# Reading a minibinder's interface with an ABC transporter protein

One phenylalanine on our target is touched by two different helices of the binder, through side chains and backbone alike. It belongs to a bacterial ABC transporter ATP-binding protein, and its partner is a minibinder of 83 residues. All structures here are predicted, and every verdict on binding is computed from them rather than measured.

Here is the target: MSRIASANSSTRQHEPARPEAHTPAVEVTDLRKEFIRRDRRTGRRSIKRRVAVLKDVSFCIERGECVAILGQNGSGKSTLVRLLSTLLLNDGGSARVFDYDVFTEPRPIRRLVNRVSVEASFFKKMSSVENLSYAARFYGMTARETRTQIPEILERVGFPLDRRGDSMEDLSRGMQQKVALARALLTSPVLLLLDEPTTGLDPRSKLEVQGFIRDLRAGHDVTILLCTHDLDEAELLADRVGILDRGELLVLEPADELRRRYKAATLEEAFFAATGRSFELGSDEEGGRP

And here is the starting binder: GLDKSDPDYKDFRFLVAFGGLMLLAEIKEDSIEEEQRRKNLKKALKSKEFLEMLFKEYKKNKDDDTFKNIFLDTFDRWEAMNQ

Co-folded model of the target and the binder:
Amino acid sequence: MSRIASANSSTRQHEPARPEAHTPAVEVTDLRKEFIRRDRRTGRRSIKRRVAVLKDVSFCIERGECVAILGQNGSGKSTLVRLLSTLLLNDGGSARVFDYDVFTEPRPIRRLVNRVSVEASFFKKMSSVENLSYAARFYGMTARETRTQIPEILERVGFPLDRRGDSMEDLSRGMQQKVALARALLTSPVLLLLDEPTTGLDPRSKLEVQGFIRDLRAGHDVTILLCTHDLDEAELLADRVGILDRGELLVLEPADELRRRYKAATLEEAFFAATGRSFELGSDEEGGRP
Amino acid sequence: GLDKSDPDYKDFRFLVAFGGLMLLAEIKEDSIEEEQRRKNLKKALKSKEFLEMLFKEYKKNKDDDTFKNIFLDTFDRWEAMNQ
């Protein structure tokens, strides 16, 4: 009991003061985002349309927690990640990362957050070590910190160190993604945003990356937001799973509670029950699946 | 100016190239505003004016801030000046 129980006076004791609550890693309240897009009609004239991409989304992520957001293409997952990484400005509501507002206080957030995307960009002719060295300086690390951290981080992500001198273009996609993970971890971010981190990887690389993410989660030193279309990945890695559909966060609960709430045997069945439609892997795209 | 004899210039050049690579990869084209921002970034990376502004801010702030923040702050100002 966090409270002073029972024993502090001749009447029922007042509860002890609660321990100070932890500030959540992410706090999102009625977050709204609209895009103005061009109509794709066949005429040469472009017609502009306003599209609501996030519709009053609210949730928290606790420090050291891994939350997965499941959604189809167009659900708002990538937009949410970009708002939290300060790449976009929201149109309403608020989003805070470790109590810094993404709209008014982006500079301190950029020190705390790193993002890994489906396809990372590198200087292709340079090695993993060279790419990581430039990233470290971009993030404000000293040369001394860089020299000691890079071999350690490459080893942690399962990158074969005997390949660390090879140019990036000679590395497999799975190895390149491991370098992207290493790059994102250089500054020991307190929030890691993983946007489809295993999409397009061969099965072995996918398992290795997932194993690393699971180990990272188990350490509780980093908070993770995982955006994925892979239901098994979400269930494997996340403490809670959210279902984002058409800009609305419908639910955010542990996978077993989602299955129980919807009386579903699988997370896929729970997704169907929550959204009224089947979870479609890449129905609108090619090569987005392993 | 971009004084190539400045001891900070070599590091600055690589940091700008890295920053351009990273930020161009991060900016999607899901909206007209993002399309325009990506175009503006490409233009800034080729602009002597932008690079001079950025080098000045880099030398001033490199011990107190990350290059990412220095870059993005300078880009926002340059973008506003060139609307």
């Amino acid at each position: 009991m966090s409270r002073i129980a029972s024993a502090n006076s001749s009447t029922r004791q007042h509860e002890p003061a609660r321990p100070e609550a932890h500030t959540p890693a992410v706090e999102v309240t009625d977050l709204r985002k609209e895009f103005i897009r061009r109509d794709r009609r066949t005429g040469r004239r472009s017609i502009k349309r306003r599209v609501a991409v996030l519709k009053d989304v609210s949730f928290c992520i606790e420090r050291g927690e891994c939350v997965a957001i499941l959604g189809q293409n167009g659900s708002g997952k990538s937009t949410l990640v970009r708002l939290l990484s300060t790449l976009l400005l929201n149109d309403g509501g608020s989003a805070r990362v470790f109590d810094y507002d993404v709209f008014t206080e982006p500079r301190p957030i950029r020190r705390l957050v790193n993002r890994v995307s489906v396809e990372a960009s590198f200087f292709k002719k340079m090695s993993s070590v060279e790419n990581l060295s430039y990233a470290a300086r971009f993030y404000g690390m000293t040369a001394r910190e860089t020299r000691t951290q890079i071999p350690e981080i490459l080893e942690r992500v399962g990158f074969p160190l005997d390949r660390r001198g090879d140019s990036m273009e000679d590395l497999s996609r799975g190895m390149q993604q491991k370098v992207a993970l290493a790059r994102a971890l250089l500054t020991s971010p307190v929030l890691l945003l993983l946007d489809e981190p295993t999409t397009g990887l061969d099965p072995r690389s996918k398992l290795e990356v997932q194993g690393f993410i699971r180990d990272l989660r188990a350490g509780h030193d980093v908070t993770i937001l995982l955006c994925t279309h892979d239901l098994d990945e979400a269930e494997l890695l996340a403490d809670r799973v959210g279902i984002l559909d058409r800009g609305e966060l419908l639910v955010l609960e542990p996978a077993d509670e989602l299955r129980r709430r919807y009386k579903a045997a699988t997370l896929e069945e729970a997704f169907f029950a929550a959204t009224g439609r089947s979870f479609e892997l890449g129905s609108d795209e090619e090569g987005g699946r392993p | 100016g971009l004084d190539k004899s400045d001891p900070d210039y070599k590091d600055f050049r690589f940091l700008v190239a890295f920053g351009g690579l990273m930020l161009l990869a991060e900016i999607k084209e899901d909206s007209i505003e993002e399309e325009q921002r990506r175009k503006n970034l490409k233009k800034a990376l080729k602009s002597k004016e932008f690079l001079e502004m950025l080098f000045k801010e880099y030398k001033k702030n490199k011990d107190d801030d990350t290059f990412k923040n220095i870059f993005l702050d300078t880009f926002d100002r340059w973008e506003a000046m060139n609307q």

That phenylalanine is Phe138. With the target's Phe123 and Tyr134, it forms an aromatic surface under the binder's first helix. The binder's next loop and second helix lie by target Phe35 and Arg82, while its fourth helix faces target Arg107 and Arg110.

Each variant is made from, and compared with, the best design so far, which I call the template. Edited residues are always the binder's.

## The loop and the first and fourth helices

We begin with Asp30 to Phe. This loop aspartate rests on target Phe35, has a backbone hydrogen bond with Arg37 and forms a salt bridge with Arg82. The predicted outcome for engagement of the target is a large loss. The binder can no longer be placed reliably, so we have no new contacts to read. Plausibly, a bulky, uncharged ring is a poor substitute for an acid between arginines.

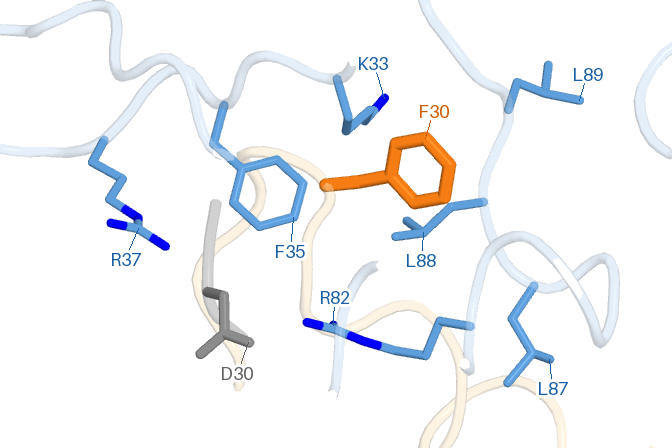
Asp30 to Phe is laid onto the template's pose near target Phe35, Arg37 and Arg82, with the old side chain gray, the new one orange and target residues blue. Dashes in these pictures mark polar contacts in a single prediction; a bond that most other predictions lack is treated as absent in the text.

Now take three edits together: Asp11 to Leu, Phe14 to Met and Ala17 to Lys. Asp11 pairs with the charge of target Arg137, Phe14 lies against target Tyr134, and Ala17 meets target Phe123. For this trio, the model expects binding to rise, and the variant becomes the template. Leu11 only grazes Arg137, while Met14 and Lys17 keep their predecessors' partners. A flexible methionine may settle better against the tyrosine, but the contacts give no clear explanation, and this comparison cannot credit any single edit.

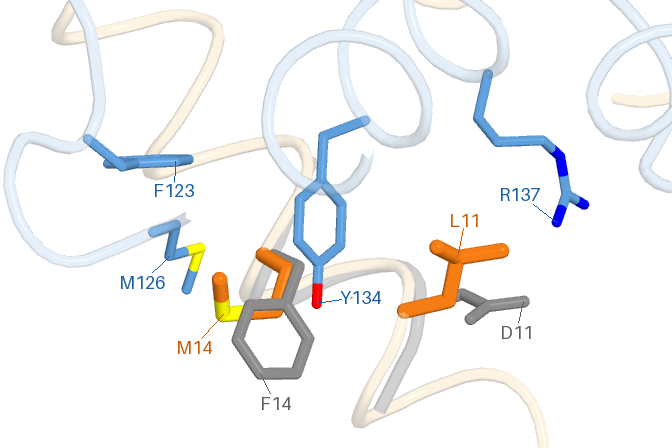
Phe14 to Met and Asp11 to Leu are shown with target Phe123, Tyr134 and Arg137.

In the fourth helix, we change Lys68 to Leu. The lysine touches target Phe138, and their backbones share a hydrogen bond. The computed verdict is roughly neutral for binding, so the template stays. Leu68 contacts both Arg110 and Phe138 on the target but lacks that hydrogen bond. Elsewhere, binder Glu26 gains a salt bridge to target Arg115, while binder Asn69 and Asp73 give up some contacts around target Arg107 and Arg110. The gains and losses may simply cancel.

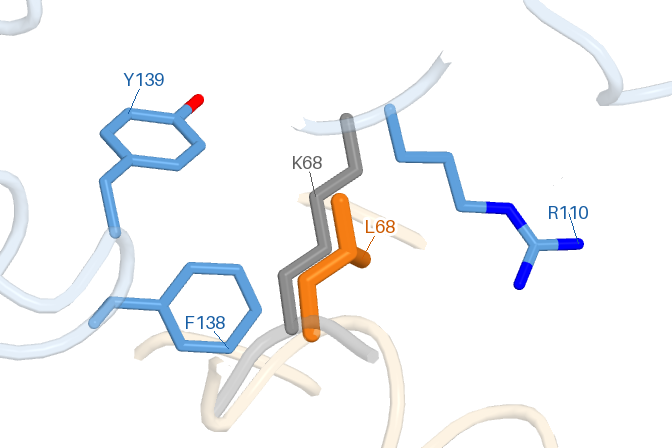
Lys68 to Leu is shown with target Arg110, Phe138 and Tyr139.

## The middle of the first helix

The next variant combines Leu15 to Phe, Phe18 to Leu and, in the loop, Lys28 to Thr. Leu15 sits on target Arg137 and Phe138; Phe18 nestles among target Phe123, Tyr134, Ala135 and Phe138; and Lys28 leans on target Arg82. Predicted binding after these edits is much weaker. Phe15 keeps the same neighbours, but Leu18 no longer reaches Tyr134, and Thr28 hardly meets Arg82. The binder shifts, losing contacts with target Arg183 and Tyr139 and the backbone bond from its Lys68 to Phe138. An underfilled aromatic pocket is one reasonable suspect, though any of the three edits could contribute.

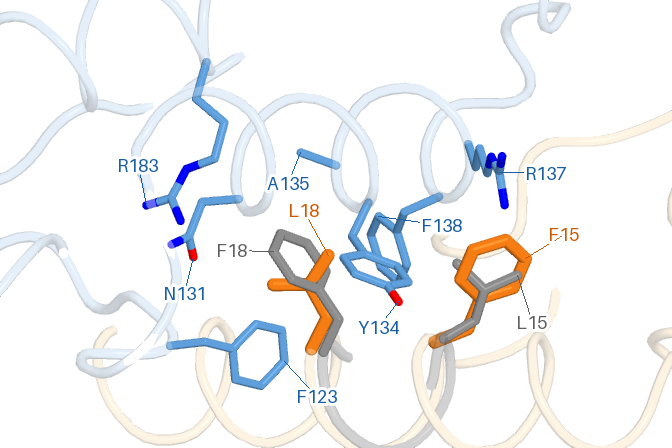
Phe18 to Leu and Leu15 to Phe are shown among target Phe123, Tyr134, Arg137 and Phe138.

Consider Gly19 to Phe, where the glycine just brushes target Phe138. The modelled outcome for engagement is a large loss. The new ring does lie against Phe138, while binder Asp64 loses a backbone hydrogen bond with target Arg111. Those changes hardly explain so large a drop. Perhaps the ring crowds a place where the binder needs to sit close.

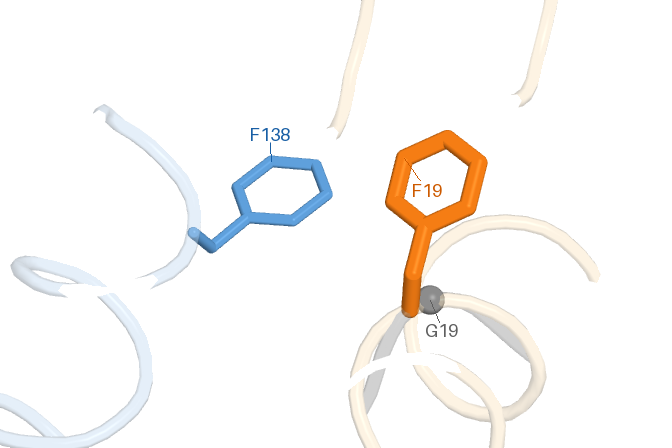
Gly19 to Phe is shown beside target Phe138.

One turn along comes Met22 to Ile. The methionine rests against target Arg183. Here the model expects binding to hold about level, and we keep the template. Ile22 makes only glancing contact with target Ser121 and Arg183, which suggests that close packing at this spot contributes little.

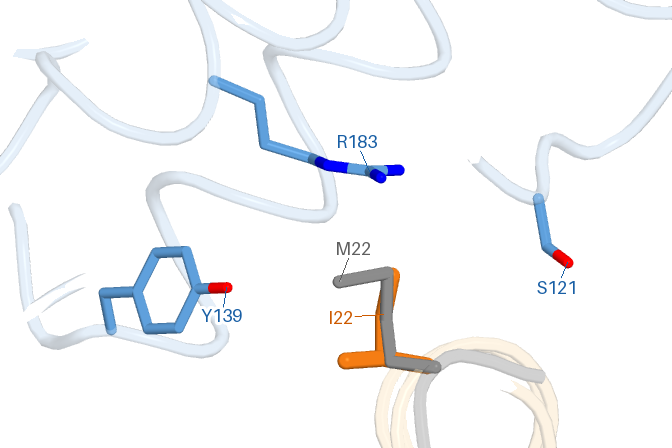
Met22 to Ile is shown with target Ser121, Tyr139 and Arg183.

## Around the target's Phe35 and Tyr134

Back in the loop, we change Ser31 to Tyr. The serine lies against target Phe35. The computed verdict is strongly destabilizing for binding. No dependable arrangement of the complex emerges, so I can only infer that this part of the loop has too little room for a large ring.

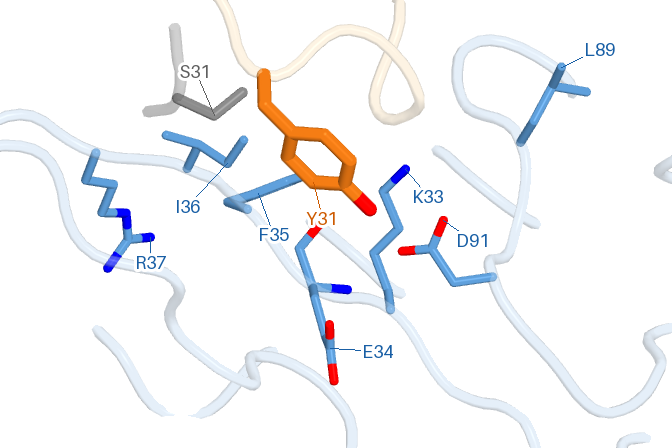
Ser31 to Tyr is laid onto the template's pose near target Lys33, Phe35 and Ile36.

In the second helix, take Glu34 to Arg. The glutamate forms a salt bridge with target Arg82 and touches target Leu88. Predicted binding after this charge reversal is about the same, and the edit is not carried forward. Arg34 keeps the Leu88 contact and hydrogen-bonds to the backbone of target Leu87. Meanwhile, binder Glu33 loses its salt bridge to target Lys33, and binder Asn69 loses contacts with target Arg107 and Arg110. The new bond may compensate, or the original bridge may be worth little.

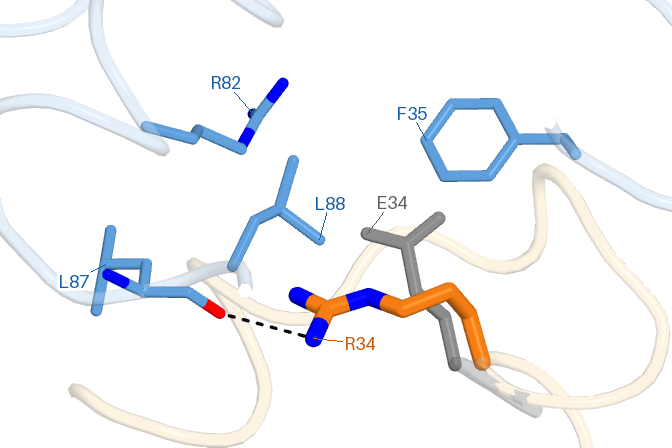
Glu34 to Arg is shown with target Arg82, Leu87 and Leu88.

Over in the first helix, we try Met14 to Arg. The methionine lies on the ring of target Tyr134. The predicted outcome for engagement is a severe loss, with no trustworthy placement of the binder. Both phenylalanine and methionine give a modelled contact here, so the position probably wants a nonpolar side chain.

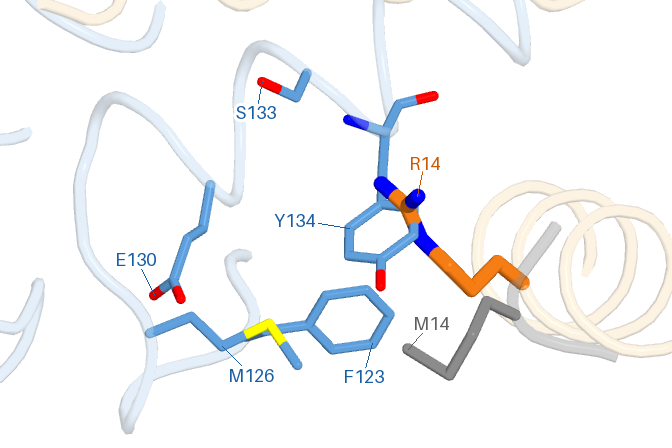
Met14 to Arg is laid onto the template's pose near target Phe123, Met126 and Tyr134.

Now Asp30 to Tyr. Recall that the aspartate engages target Phe35, Arg37 and Arg82. For this edit, the model expects binding to fall sharply, and it cannot settle on a bound structure. As with phenylalanine, added bulk and lost charge are the likely causes, and a hydroxyl apparently makes up for neither.

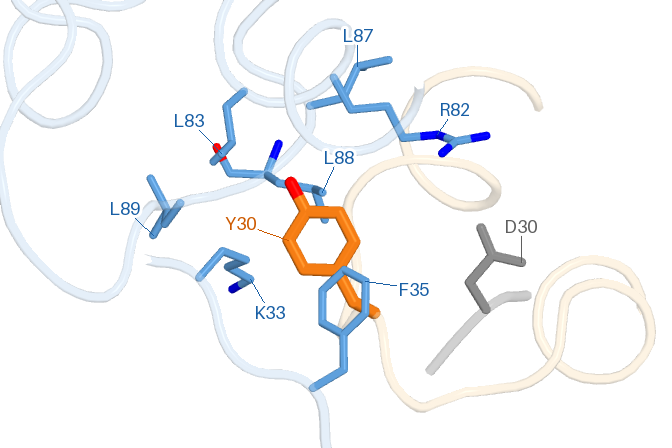
Asp30 to Tyr is laid onto the template's pose near target Phe35, Arg82 and Leu88.

From the same position and the same three partners, we change Asp30 to Glu. The computed verdict is essentially neutral, so aspartate stays. Glu30 keeps the Phe35 contact and the backbone bond with Arg37, and its salt bridge moves from target Arg82 to Arg37. Binder Glu33 and Asn69 shed some contacts elsewhere. Set beside the two aromatic variants, this suggests that an acid of either length suits the site.

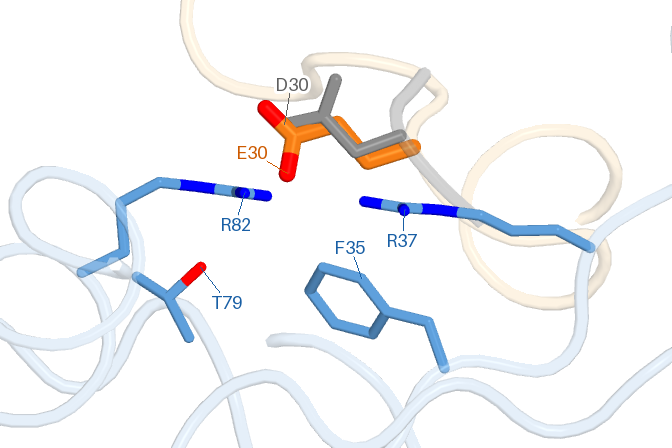
Asp30 to Glu is shown with target Phe35, Arg37 and Arg82.

## Around the target's Arg82

Next is Lys28 to Gln. This loop lysine lies along target Arg82, although both are positively charged. Predicted binding after the edit is far weaker, and the binder's position becomes uncertain. The lysine's long hydrocarbon stem may matter, but that one contact does not really explain the size of the effect.

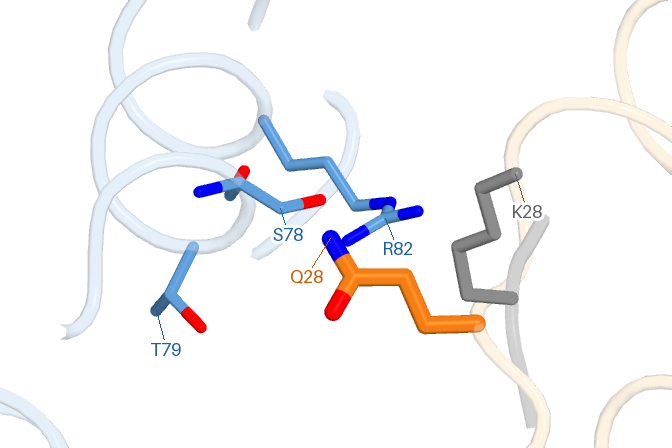
Lys28 to Gln is laid onto the template's pose near target Ser78, Thr79 and Arg82.

Then we have Glu34 to Gln, at the glutamate that bridges to target Arg82 and touches Leu88. The modelled outcome for engagement is an improvement, and this variant becomes the template. Gln34 keeps the Leu88 contact without the salt bridge. Binder Glu33, Asp64 and Asn69 each lose a polar contact too, so the contacts do not account for the gain. Together with the arginine variant, it does suggest that position 34 needs no negative charge.

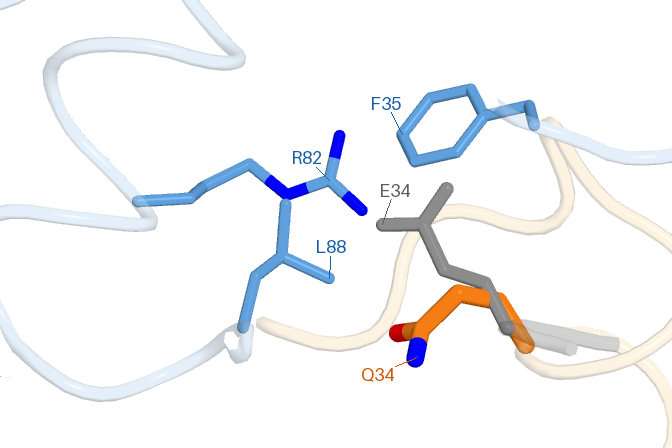
Glu34 to Gln is shown with target Phe35, Arg82 and Leu88.

What about Lys28 to Tyr, again replacing the side chain that leans on target Arg82? The model expects binding to fall steeply and offers no reliable complex to inspect. Neither an amide nor a ring stands in for this lysine, so its reach, flexibility or charge may help hold the loop in place.

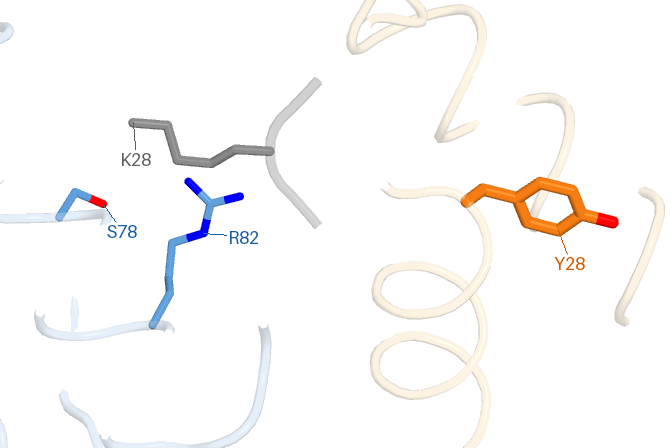
Lys28 to Tyr is laid onto the template's pose near target Ser78 and Arg82.

## Beside the target's Phe138 and Phe123

We return to the fourth helix for Lys68 to Glu. The lysine meets target Phe138 through packing and a backbone hydrogen bond. The computed verdict is stabilizing for binding, and we have a new template. Glu68 keeps both interactions and also touches target Arg110 and Tyr139, while binder Glu26 gains a salt bridge to target Arg115. An acid probably suits this arginine-rich neighbourhood, though Glu68 forms no salt bridge itself. The leucine variant also gains the Arg110 and Arg115 contacts without benefit, which points toward the charge or the better-preserved contacts nearby.

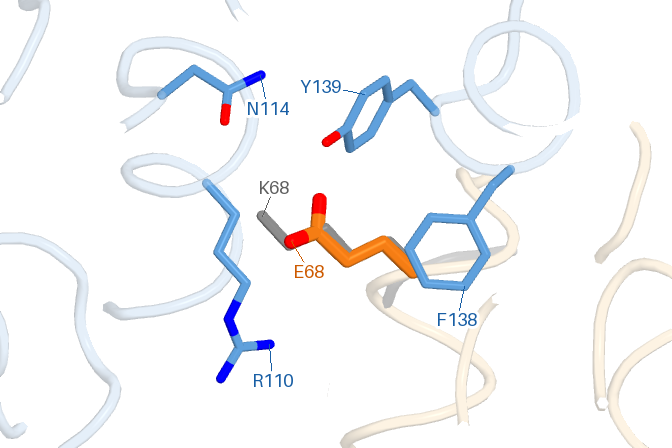
Lys68 to Glu is shown with target Arg110, Phe138 and Tyr139.

In the first helix, Lys17 to Ala restores the starting residue where the lysine rests on target Phe123. Predicted binding after this edit is much the same, so the template keeps lysine. Alanine still reaches Phe123. This hints that the earlier three-edit gain owes more to position 11, position 14 or both.

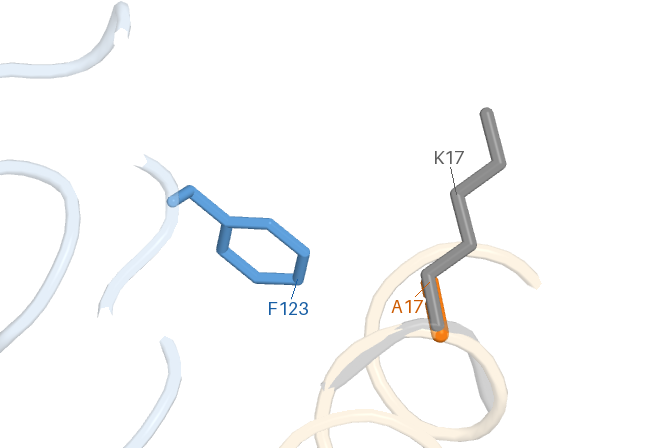
Lys17 to Ala is shown beside target Phe123.

## The whole interface

The best design carries Asp11 to Leu, Phe14 to Met, Ala17 to Lys, Glu34 to Gln and Lys68 to Glu. Its predicted binding is far better than that of the start, and its interface is modelled with confidence.

Here is its sequence: GLDKSDPDYKLFRMLVKFGGLMLLAEIKEDSIEQEQRRKNLKKALKSKEFLEMLFKEYKKNKDDDTFENIFLDTFDRWEAMNQ

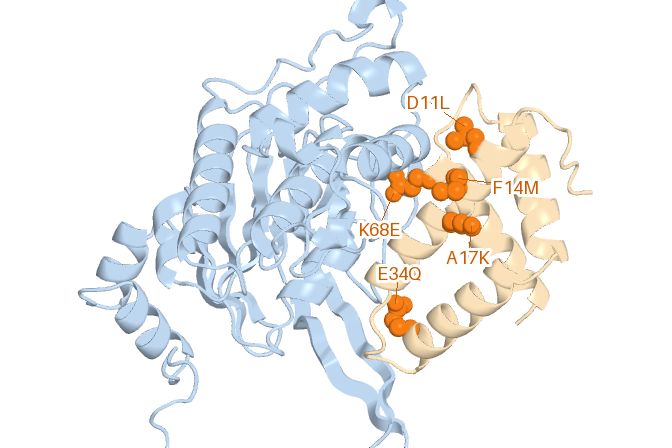
The whole final complex is shown with the target pale blue, the binder pale orange and the side chains that differ from the start as orange spheres.

So what does this target want? On its aromatic surface, the predictions favor a nonpolar helix face: binder Met14, Leu15, Phe18 and Leu21, with Leu11 at the edge, although only position 14 among these is tested alone. Binder positions 17 and 22 tolerate the alternatives tried.

Near target Phe35 and Arg82, they favor a binder with lysine at 28, an acid at 30, a small serine at 31 and neutral glutamine at 34. Beside target Arg110, they favor glutamate at binder position 68. Backbone hydrogen bonds from binder Ile32 to target Ile36, and from binder Phe67 and Glu68 to target Phe138, complete the modelled grip.

The predictions argue against arginine at binder position 14, glutamine at 28, and the combination of Phe15, Leu18 and Thr28. And however aromatic this target looks, they disfavor adding rings at binder positions 19, 28, 30 and 31.